# Fitting a helical minibinder to an Rrf2 family regulator

The site on this target, an Rrf2 family transcriptional regulator from Pseudomonadota, posed a problem of mixed chemistry. Aromatic rings and exposed backbone groups lay along a strand, bordered by loops and a helix bearing charged side chains. A binder had to cover the nonpolar surface while compensating any polar groups that it cut off from water.

Target sequence: MILSRTSQYAVQALIYMATQPDATPVLNKDIAAKLGVPAPYLAKILQSLAKGNLLFSFRGRLGGFCLREGGEKITLMQIFLLTEGPAFTQSCLLGLKKCSDETACPLHFRWVPVKKKIIDLLHETTLDKLAKAVESGKYRLADVPGLLFEQVKA

Starting minibinder, 90 residues: SIEEQIEKMNEEYEKFRDKAWEKADKETDKIEKKKKKKLKKNKKKGGSKKDAKKIKKKFQKKVWKKQKKVNRELFKEHDKLQKKIAKLLA

Predicted complex (target, then binder):
Amino acid sequence: MILSRTSQYAVQALIYMATQPDATPVLNKDIAAKLGVPAPYLAKILQSLAKGNLLFSFRGRLGGFCLREGGEKITLMQIFLLTEGPAFTQSCLLGLKKCSDETACPLHFRWVPVKKKIIDLLHETTLDKLAKAVESGKYRLADVPGLLFEQVKA
Amino acid sequence: SIEEQIEKMNEEYEKFRDKAWEKADKETDKIEKKKKKKLKKNKKKGGSKKDAKKIKKKFQKKVWKKQKKVNRELFKEHDKLQKKIAKLLA
């Protein structure tokens, strides 16, 4: 259940875009700079998210990405199913395949209740809830110093 | 195999996606040409830099409107594809 760096950056980028004005594309380089993520790596992530129906993509010099219409209600589960794959919710903490009550690993019966709480959290958590938390100024989105300042809207 | 069918379906969707953007790019080129004409006319009339910026913003919105339409069409086709794939895997 440990999330890949791709999944971590995808969520960070999506939350950031959820804090931006509706329907206004944001350039990959600007998102990458804001989050402290390598721009070429982020570009591949954003293209994948757009192909997965989570983002609008815009071509041209002033192009970029923004959330799709209704994207503020995208859940963490929707994001991770795209970035981790459809079997994400069936993973064992030890990484064993086809773990079940009949083929249990040593952690299985302790892990299952914890996994259920994690899955419930992922289904309940939407981008707008996370964006509001970031916009409050109380919570950080990235490790890069200086990214904790408020957004100034025109 | 089922895997080969899914791969072929994904390839067909990628081709559909490419064609949709190619068409939109041609329409965007037409919008760009109209923008150039309007900026040139504004300059001849002694229009301000503020007027030119307003024209650029108006045409940028027209481009984004066209591209949003492409995104919506691709989302519909992608949704159809995912439903078909889900049936094959069921």

In the starting design, the binder's second helix made most of the contacts, running across the target's Phe56, Ser57 and Phe58, while its first helix formed salt bridges with the target's Lys51 and Arg59. Each round changed the best design so far, called the reference. All structures and outcomes here were predicted by computer, and none was checked by experiment.

## 1. Glutamate at position 67

With glutamate in place of the binder's Gln67, predicted association was disfavored relative to the reference. Glutamine had rested against the target's Phe58 and Arg59 and hydrogen-bonded to the Arg59 backbone. Glutamate kept a backbone bond but lost the packing against Arg59. A new hydrogen bond from binder His78 to target Asn53 did not compensate, perhaps because partly burying a charge was costly.

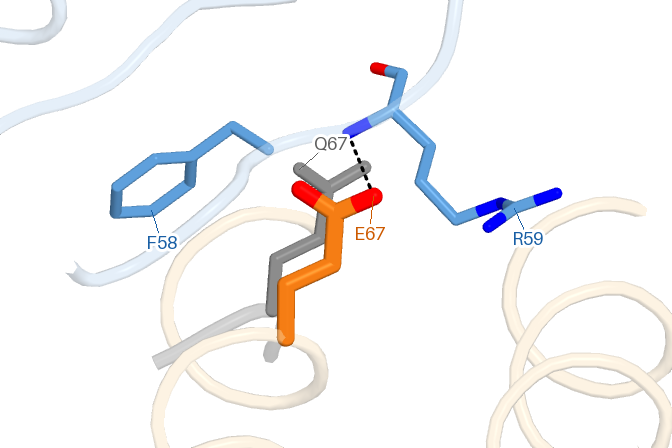
Glutamate (orange) in place of Gln67 (gray), with the target's Phe58 and Arg59 (blue). In every panel, a dashed line is a polar contact in that particular model; the text goes by what most predictions agree on, which may be fewer bonds.

## 2. Arginine at position 67

Arginine in place of the binder's Gln67 was strongly unfavorable for predicted binding. The variant could not be placed reliably on the target, so its contacts were unknown. A longer, positive side chain beside the target's Arg59 plausibly brought crowding and repulsion. Neutral glutamine stayed.

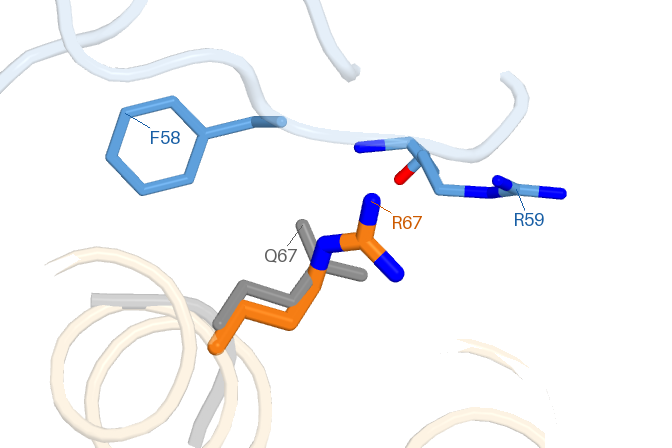
Arginine in place of Gln67, laid onto the earlier design's pose beside the target's Phe58 and Arg59.

## 3. Histidine at position 71

The expected effect on affinity of histidine in place of the binder's Asn71 was detrimental. Asparagine had touched the target's Phe56 and hydrogen-bonded to its Ser57 backbone. Histidine did both and also leaned on Ser57, so the contacts did not explain the loss. Asparagine was retained.

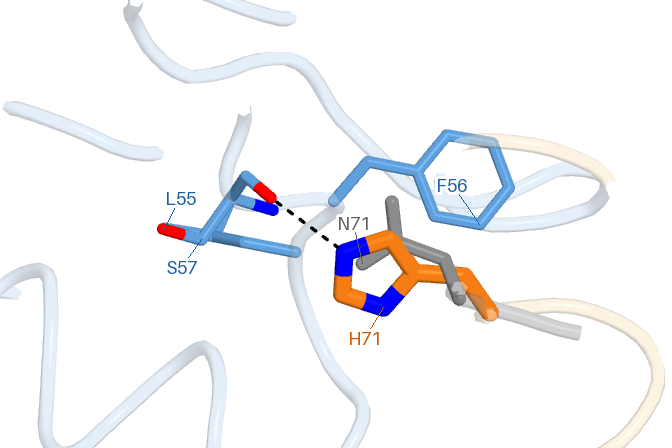
Histidine in place of Asn71, with the target's Leu55, Phe56 and Ser57.

## 4. Tyrosine at position 64

With tyrosine in place of its Trp64, the binder was predicted to bind about equally well. Both rings lay against the target's Pro25 and Phe58. Tyrosine added a hydrogen bond to the target's Leu62 backbone, and binder His78 gained one to target Asn53. Such bonds replace bonds to water and can yield little net benefit. The reference kept tryptophan.

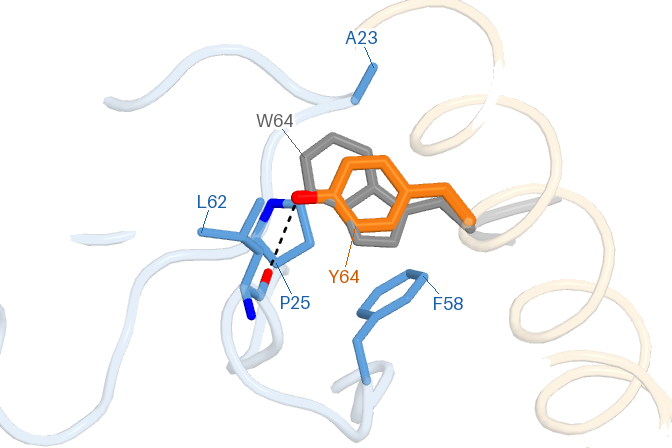
Tyrosine in place of Trp64, with the target's Ala23, Pro25, Phe58 and Leu62.

## 5. Glutamate at 60 and tyrosine at 72

Glutamate in place of the binder's Gln60, together with tyrosine in place of its Arg72, weakened modelled binding. Position 60 still touched the target's Leu62. Tyrosine traded arginine's salt bridge with target Glu69 for a hydrogen bond and settled against that residue and Phe56. Meanwhile, binder Lys68 lost contact with target Phe56 and Phe58, and binder Phe75 with Phe56. Either the lost charge pair or the disturbed packing could have mattered, but the changes were not separated. Neither was kept.

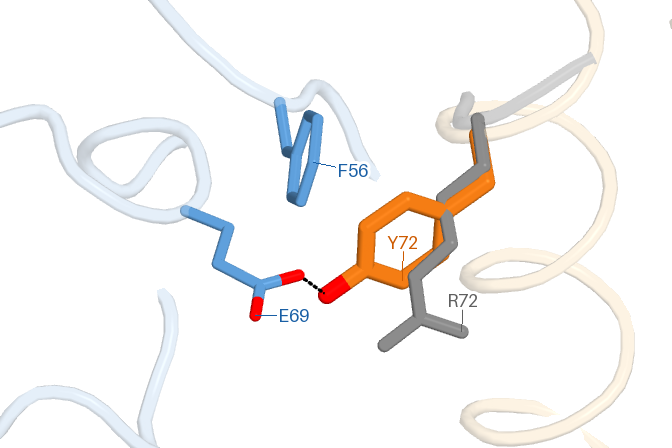
Tyrosine in place of Arg72, with the target's Phe56 and Glu69.

## 6. Glycine at position 64

For the binder carrying glycine in place of Trp64, computed association was heavily disfavored, and no dependable arrangement of the complex emerged. Glycine removed the ring that had covered the target's Pro25 and Phe58, and its flexibility may also have destabilized the helix. The change was discarded.

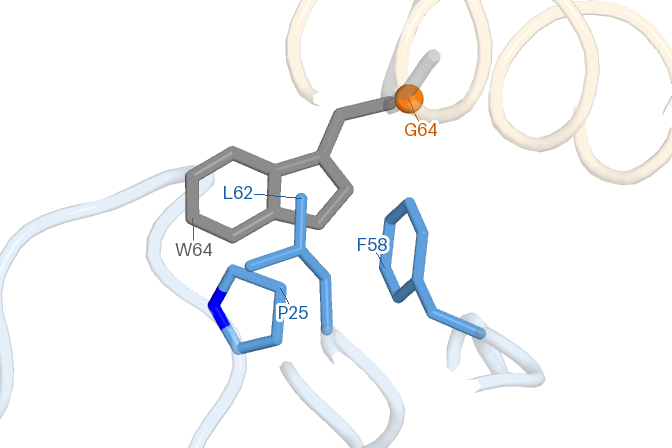
Glycine in place of Trp64, with the target's Pro25, Phe58 and Leu62.

## 7. Histidine at 21 and tyrosine at 64

Histidine in place of the binder's Trp21, combined with tyrosine in place of its Trp64, was highly unfavorable for predicted binding. The binder's position became uncertain, and the reference stood. Since tyrosine alone had been tolerated, suspicion fell on histidine or on the combination. Trp21 had lain against the target's Arg59, and a broad, electron-rich indole generally suits arginine better than histidine's small ring does.

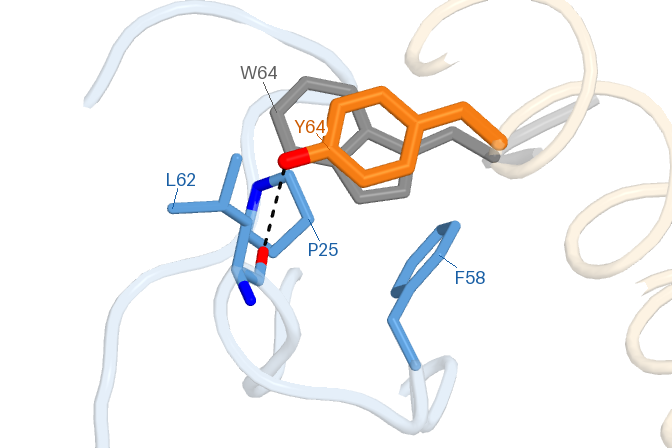
Tyrosine in place of Trp64, with the target's Pro25, Phe58 and Leu62.

## 8. Leucine at position 68

The predicted effect on affinity of leucine in place of the binder's Lys68 was beneficial. Lysine had stretched across the target's Ala23, Phe56 and Phe58. Leucine touched only the phenylalanines, and binder Phe75 lost its contact with target Phe56. Chemical match probably outweighed these losses, since leucine could cover the rings without bringing a charge near them. This variant became the reference.

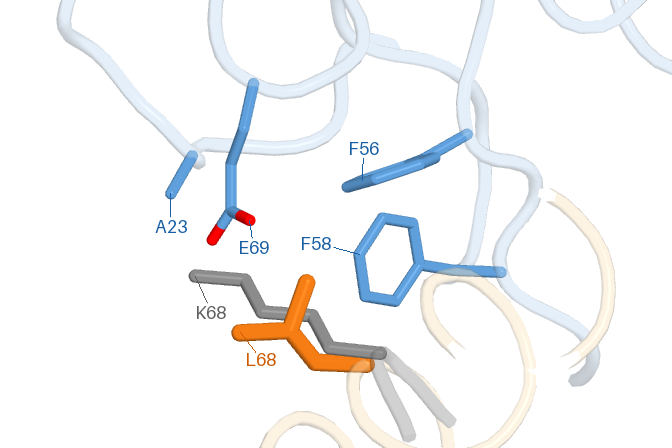
Leucine in place of Lys68, with the target's Ala23, Phe56, Phe58 and Glu69.

## 9. Methionine at position 60

With methionine in place of its Gln60, the binder was expected to bind about as well as the reference. Either side chain rested on the target's Leu62, so greater hydrophobicity here apparently offered little. Glutamine remained.

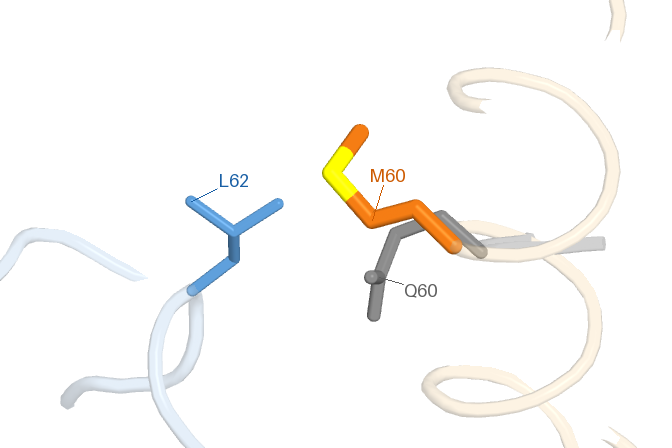
Methionine in place of Gln60, with the target's Leu62.

## 10. Phenylalanine at position 64

Phenylalanine in place of the binder's Trp64 strengthened predicted binding. It preserved the contacts with the target's Pro25 and Phe58, while binder Arg72 gained packing against target Phe56. A compact, wholly nonpolar ring may have suited this patch better than tryptophan or tyrosine, each of which carries a polar group, although tyrosine had been tried in an earlier background. Phe64 joined Leu68 in the reference.

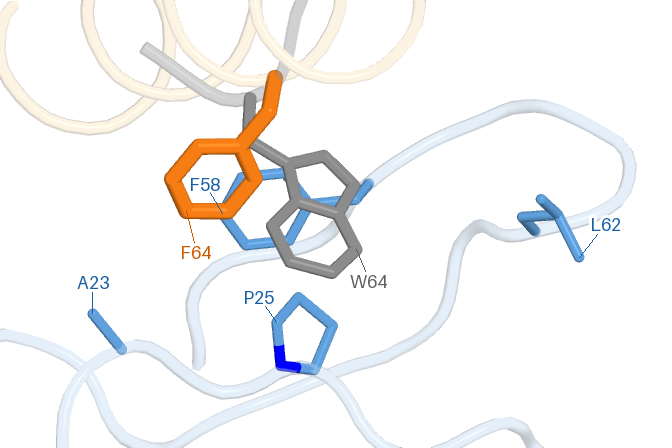
Phenylalanine in place of Trp64, with the target's Ala23, Pro25, Phe58 and Leu62.

## 11. Isoleucine at position 75

For the binder carrying isoleucine in place of Phe75, modelled association was roughly on par with the reference. Isoleucine kept the contacts with the target's Asn53 and Arg68 and reached its Phe56. Binder Asp79 gained a salt bridge to target Arg68, but binder Arg72 slipped off Phe56. These shifts may have cancelled out, and the change was not adopted.

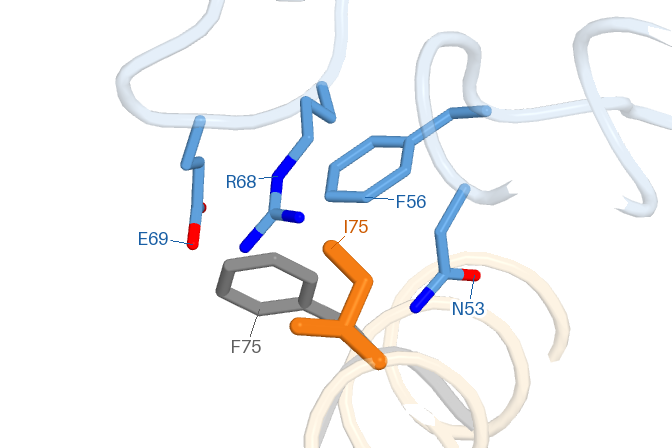
Isoleucine in place of Phe75, with the target's Asn53, Phe56, Arg68 and Glu69.

## 12. Leucine at position 71

Leucine in place of the binder's Asn71 was unfavorable for computed binding. It touched the target's Phe56 and Phe58 but could not make asparagine's hydrogen bond to the Ser57 backbone. Elsewhere, the binder's Phe64 and Phe75 gained packing while its Arg17 and Arg72 lost some. Taken with the histidine result, this suggested a position that needed both small size and hydrogen bonding. Asparagine stayed.

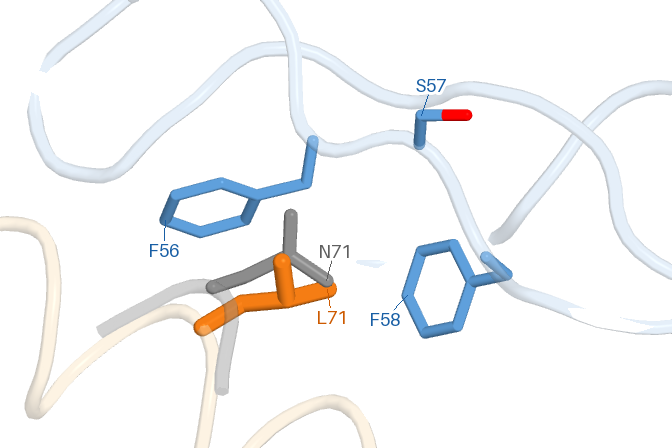
Leucine in place of Asn71, with the target's Phe56, Ser57 and Phe58.

## 13. Glutamate at position 72

The modelled effect on affinity of glutamate in place of the binder's Arg72 was detrimental. Contact with the target's Phe56 survived, but the salt bridge to its Glu69 gave way to neighboring negative charges. Turning attraction into repulsion was the likely cause, and arginine was kept.

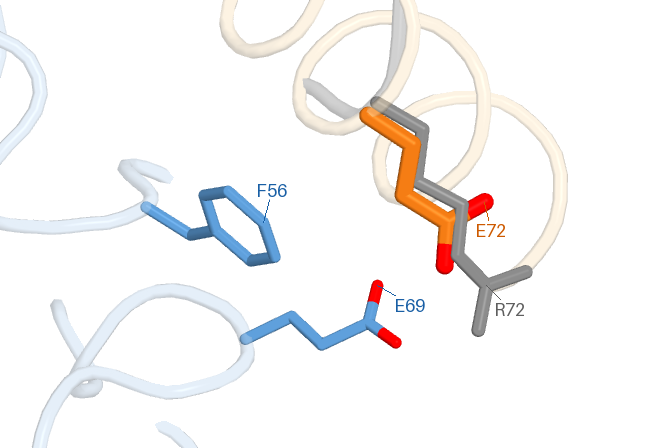
Glutamate in place of Arg72, with the target's Phe56 and Glu69.

## 14. Leucine at 64 and alanine at 67

With leucine in place of its Phe64 and alanine in place of its Gln67, the binder was predicted to bind far worse, and its placement was too uncertain to interpret. Leucine removed the ring facing the target's Pro25 and Phe58, while alanine removed the amide that had bonded to its Arg59 backbone. The share of each remained unknown, and both were dropped.

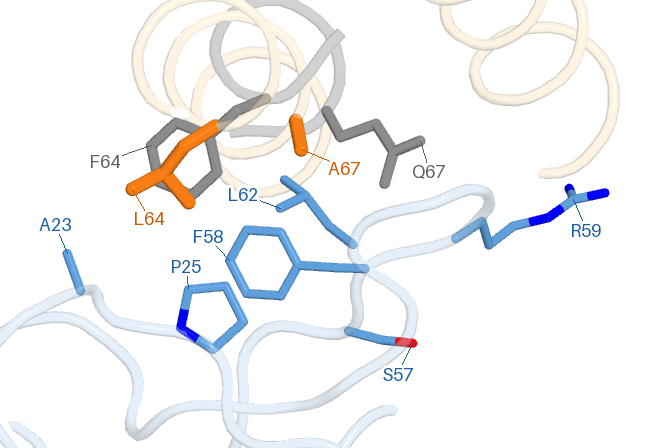
Leucine and alanine in place of Phe64 and Gln67, with target residues including Pro25, Phe58, Arg59 and Leu62.

## 15. Glutamate at 35 and glutamine at 75

Glutamate in place of the binder's Lys35, together with glutamine in place of its Phe75, strengthened predicted binding. Lys35, on the first helix, had made no lasting contact, whereas glutamate formed a salt bridge with the target's Arg61. Phe75 had touched the target's Asn53 and Arg68; glutamine lay against its Phe56 and Arg68 and hydrogen-bonded to its Glu69 backbone.

The binder's Val63 and Phe64 also reached target Leu62, and binder Asp79 paired with target Arg68. Better polar matching around the aromatic patch was a plausible explanation, though neither change could be credited alone. Both were carried forward.

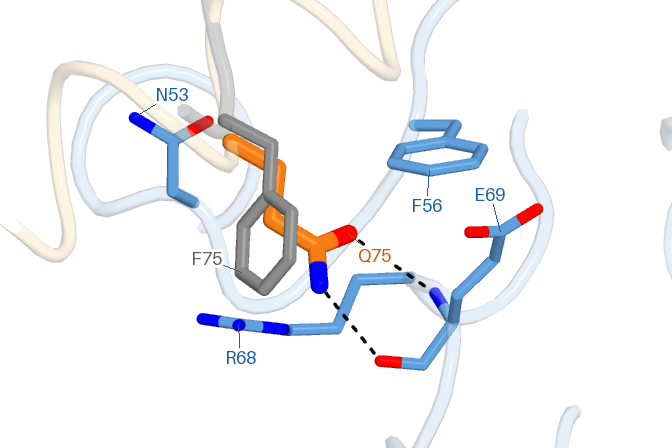
Glutamine in place of Phe75, with the target's Asn53, Phe56, Arg68 and Glu69.

## What the predictions favored

The best design carried Glu35, Phe64, Leu68 and Gln75. It was predicted to bind far better than the starting design, and its interface was modelled with confidence.

Final sequence: SIEEQIEKMNEEYEKFRDKAWEKADKETDKIEKKEKKKLKKNKKKGGSKKDAKKIKKKFQKKVFKKQLKVNRELQKEHDKLQKKIAKLLA

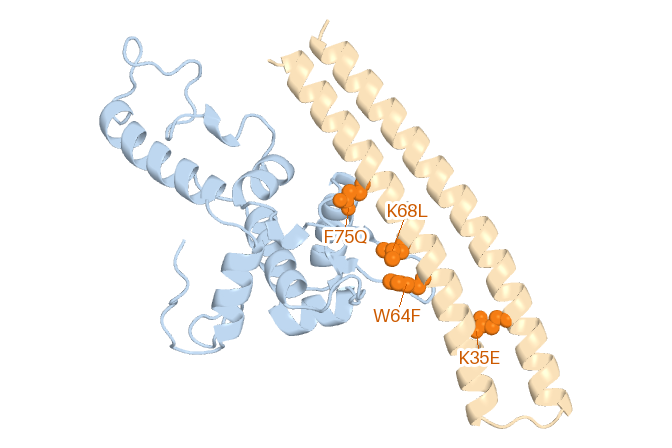
The final complex, with the target pale blue, the binder pale orange and the side chains that differ from the start as orange spheres.

The predictions favored a nonpolar center on the binder: phenylalanine at 64 over the target's Pro25 and Phe58, and leucine at 68 over its Phe56 and Phe58. Beside these, they favored the binder's neutral amides, Gln67 and Asn71, bonded to the target's backbone at Arg59 and Ser57.

Around that center, they favored a positive binder Arg72 opposite target Glu69, probably the broad ring of binder Trp21 against target Arg59, and, as a pair, binder Glu35 and Gln75 facing target Arg61 and the Glu69 backbone. Binder position 60 accepted glutamine or methionine, and position 75 did not need a ring.

The binder changes that the predictions argued against were a charge of either sign at 67, a bulkier or nonpolar residue at 71, an acid at 72, and stripping away the side chain at 64.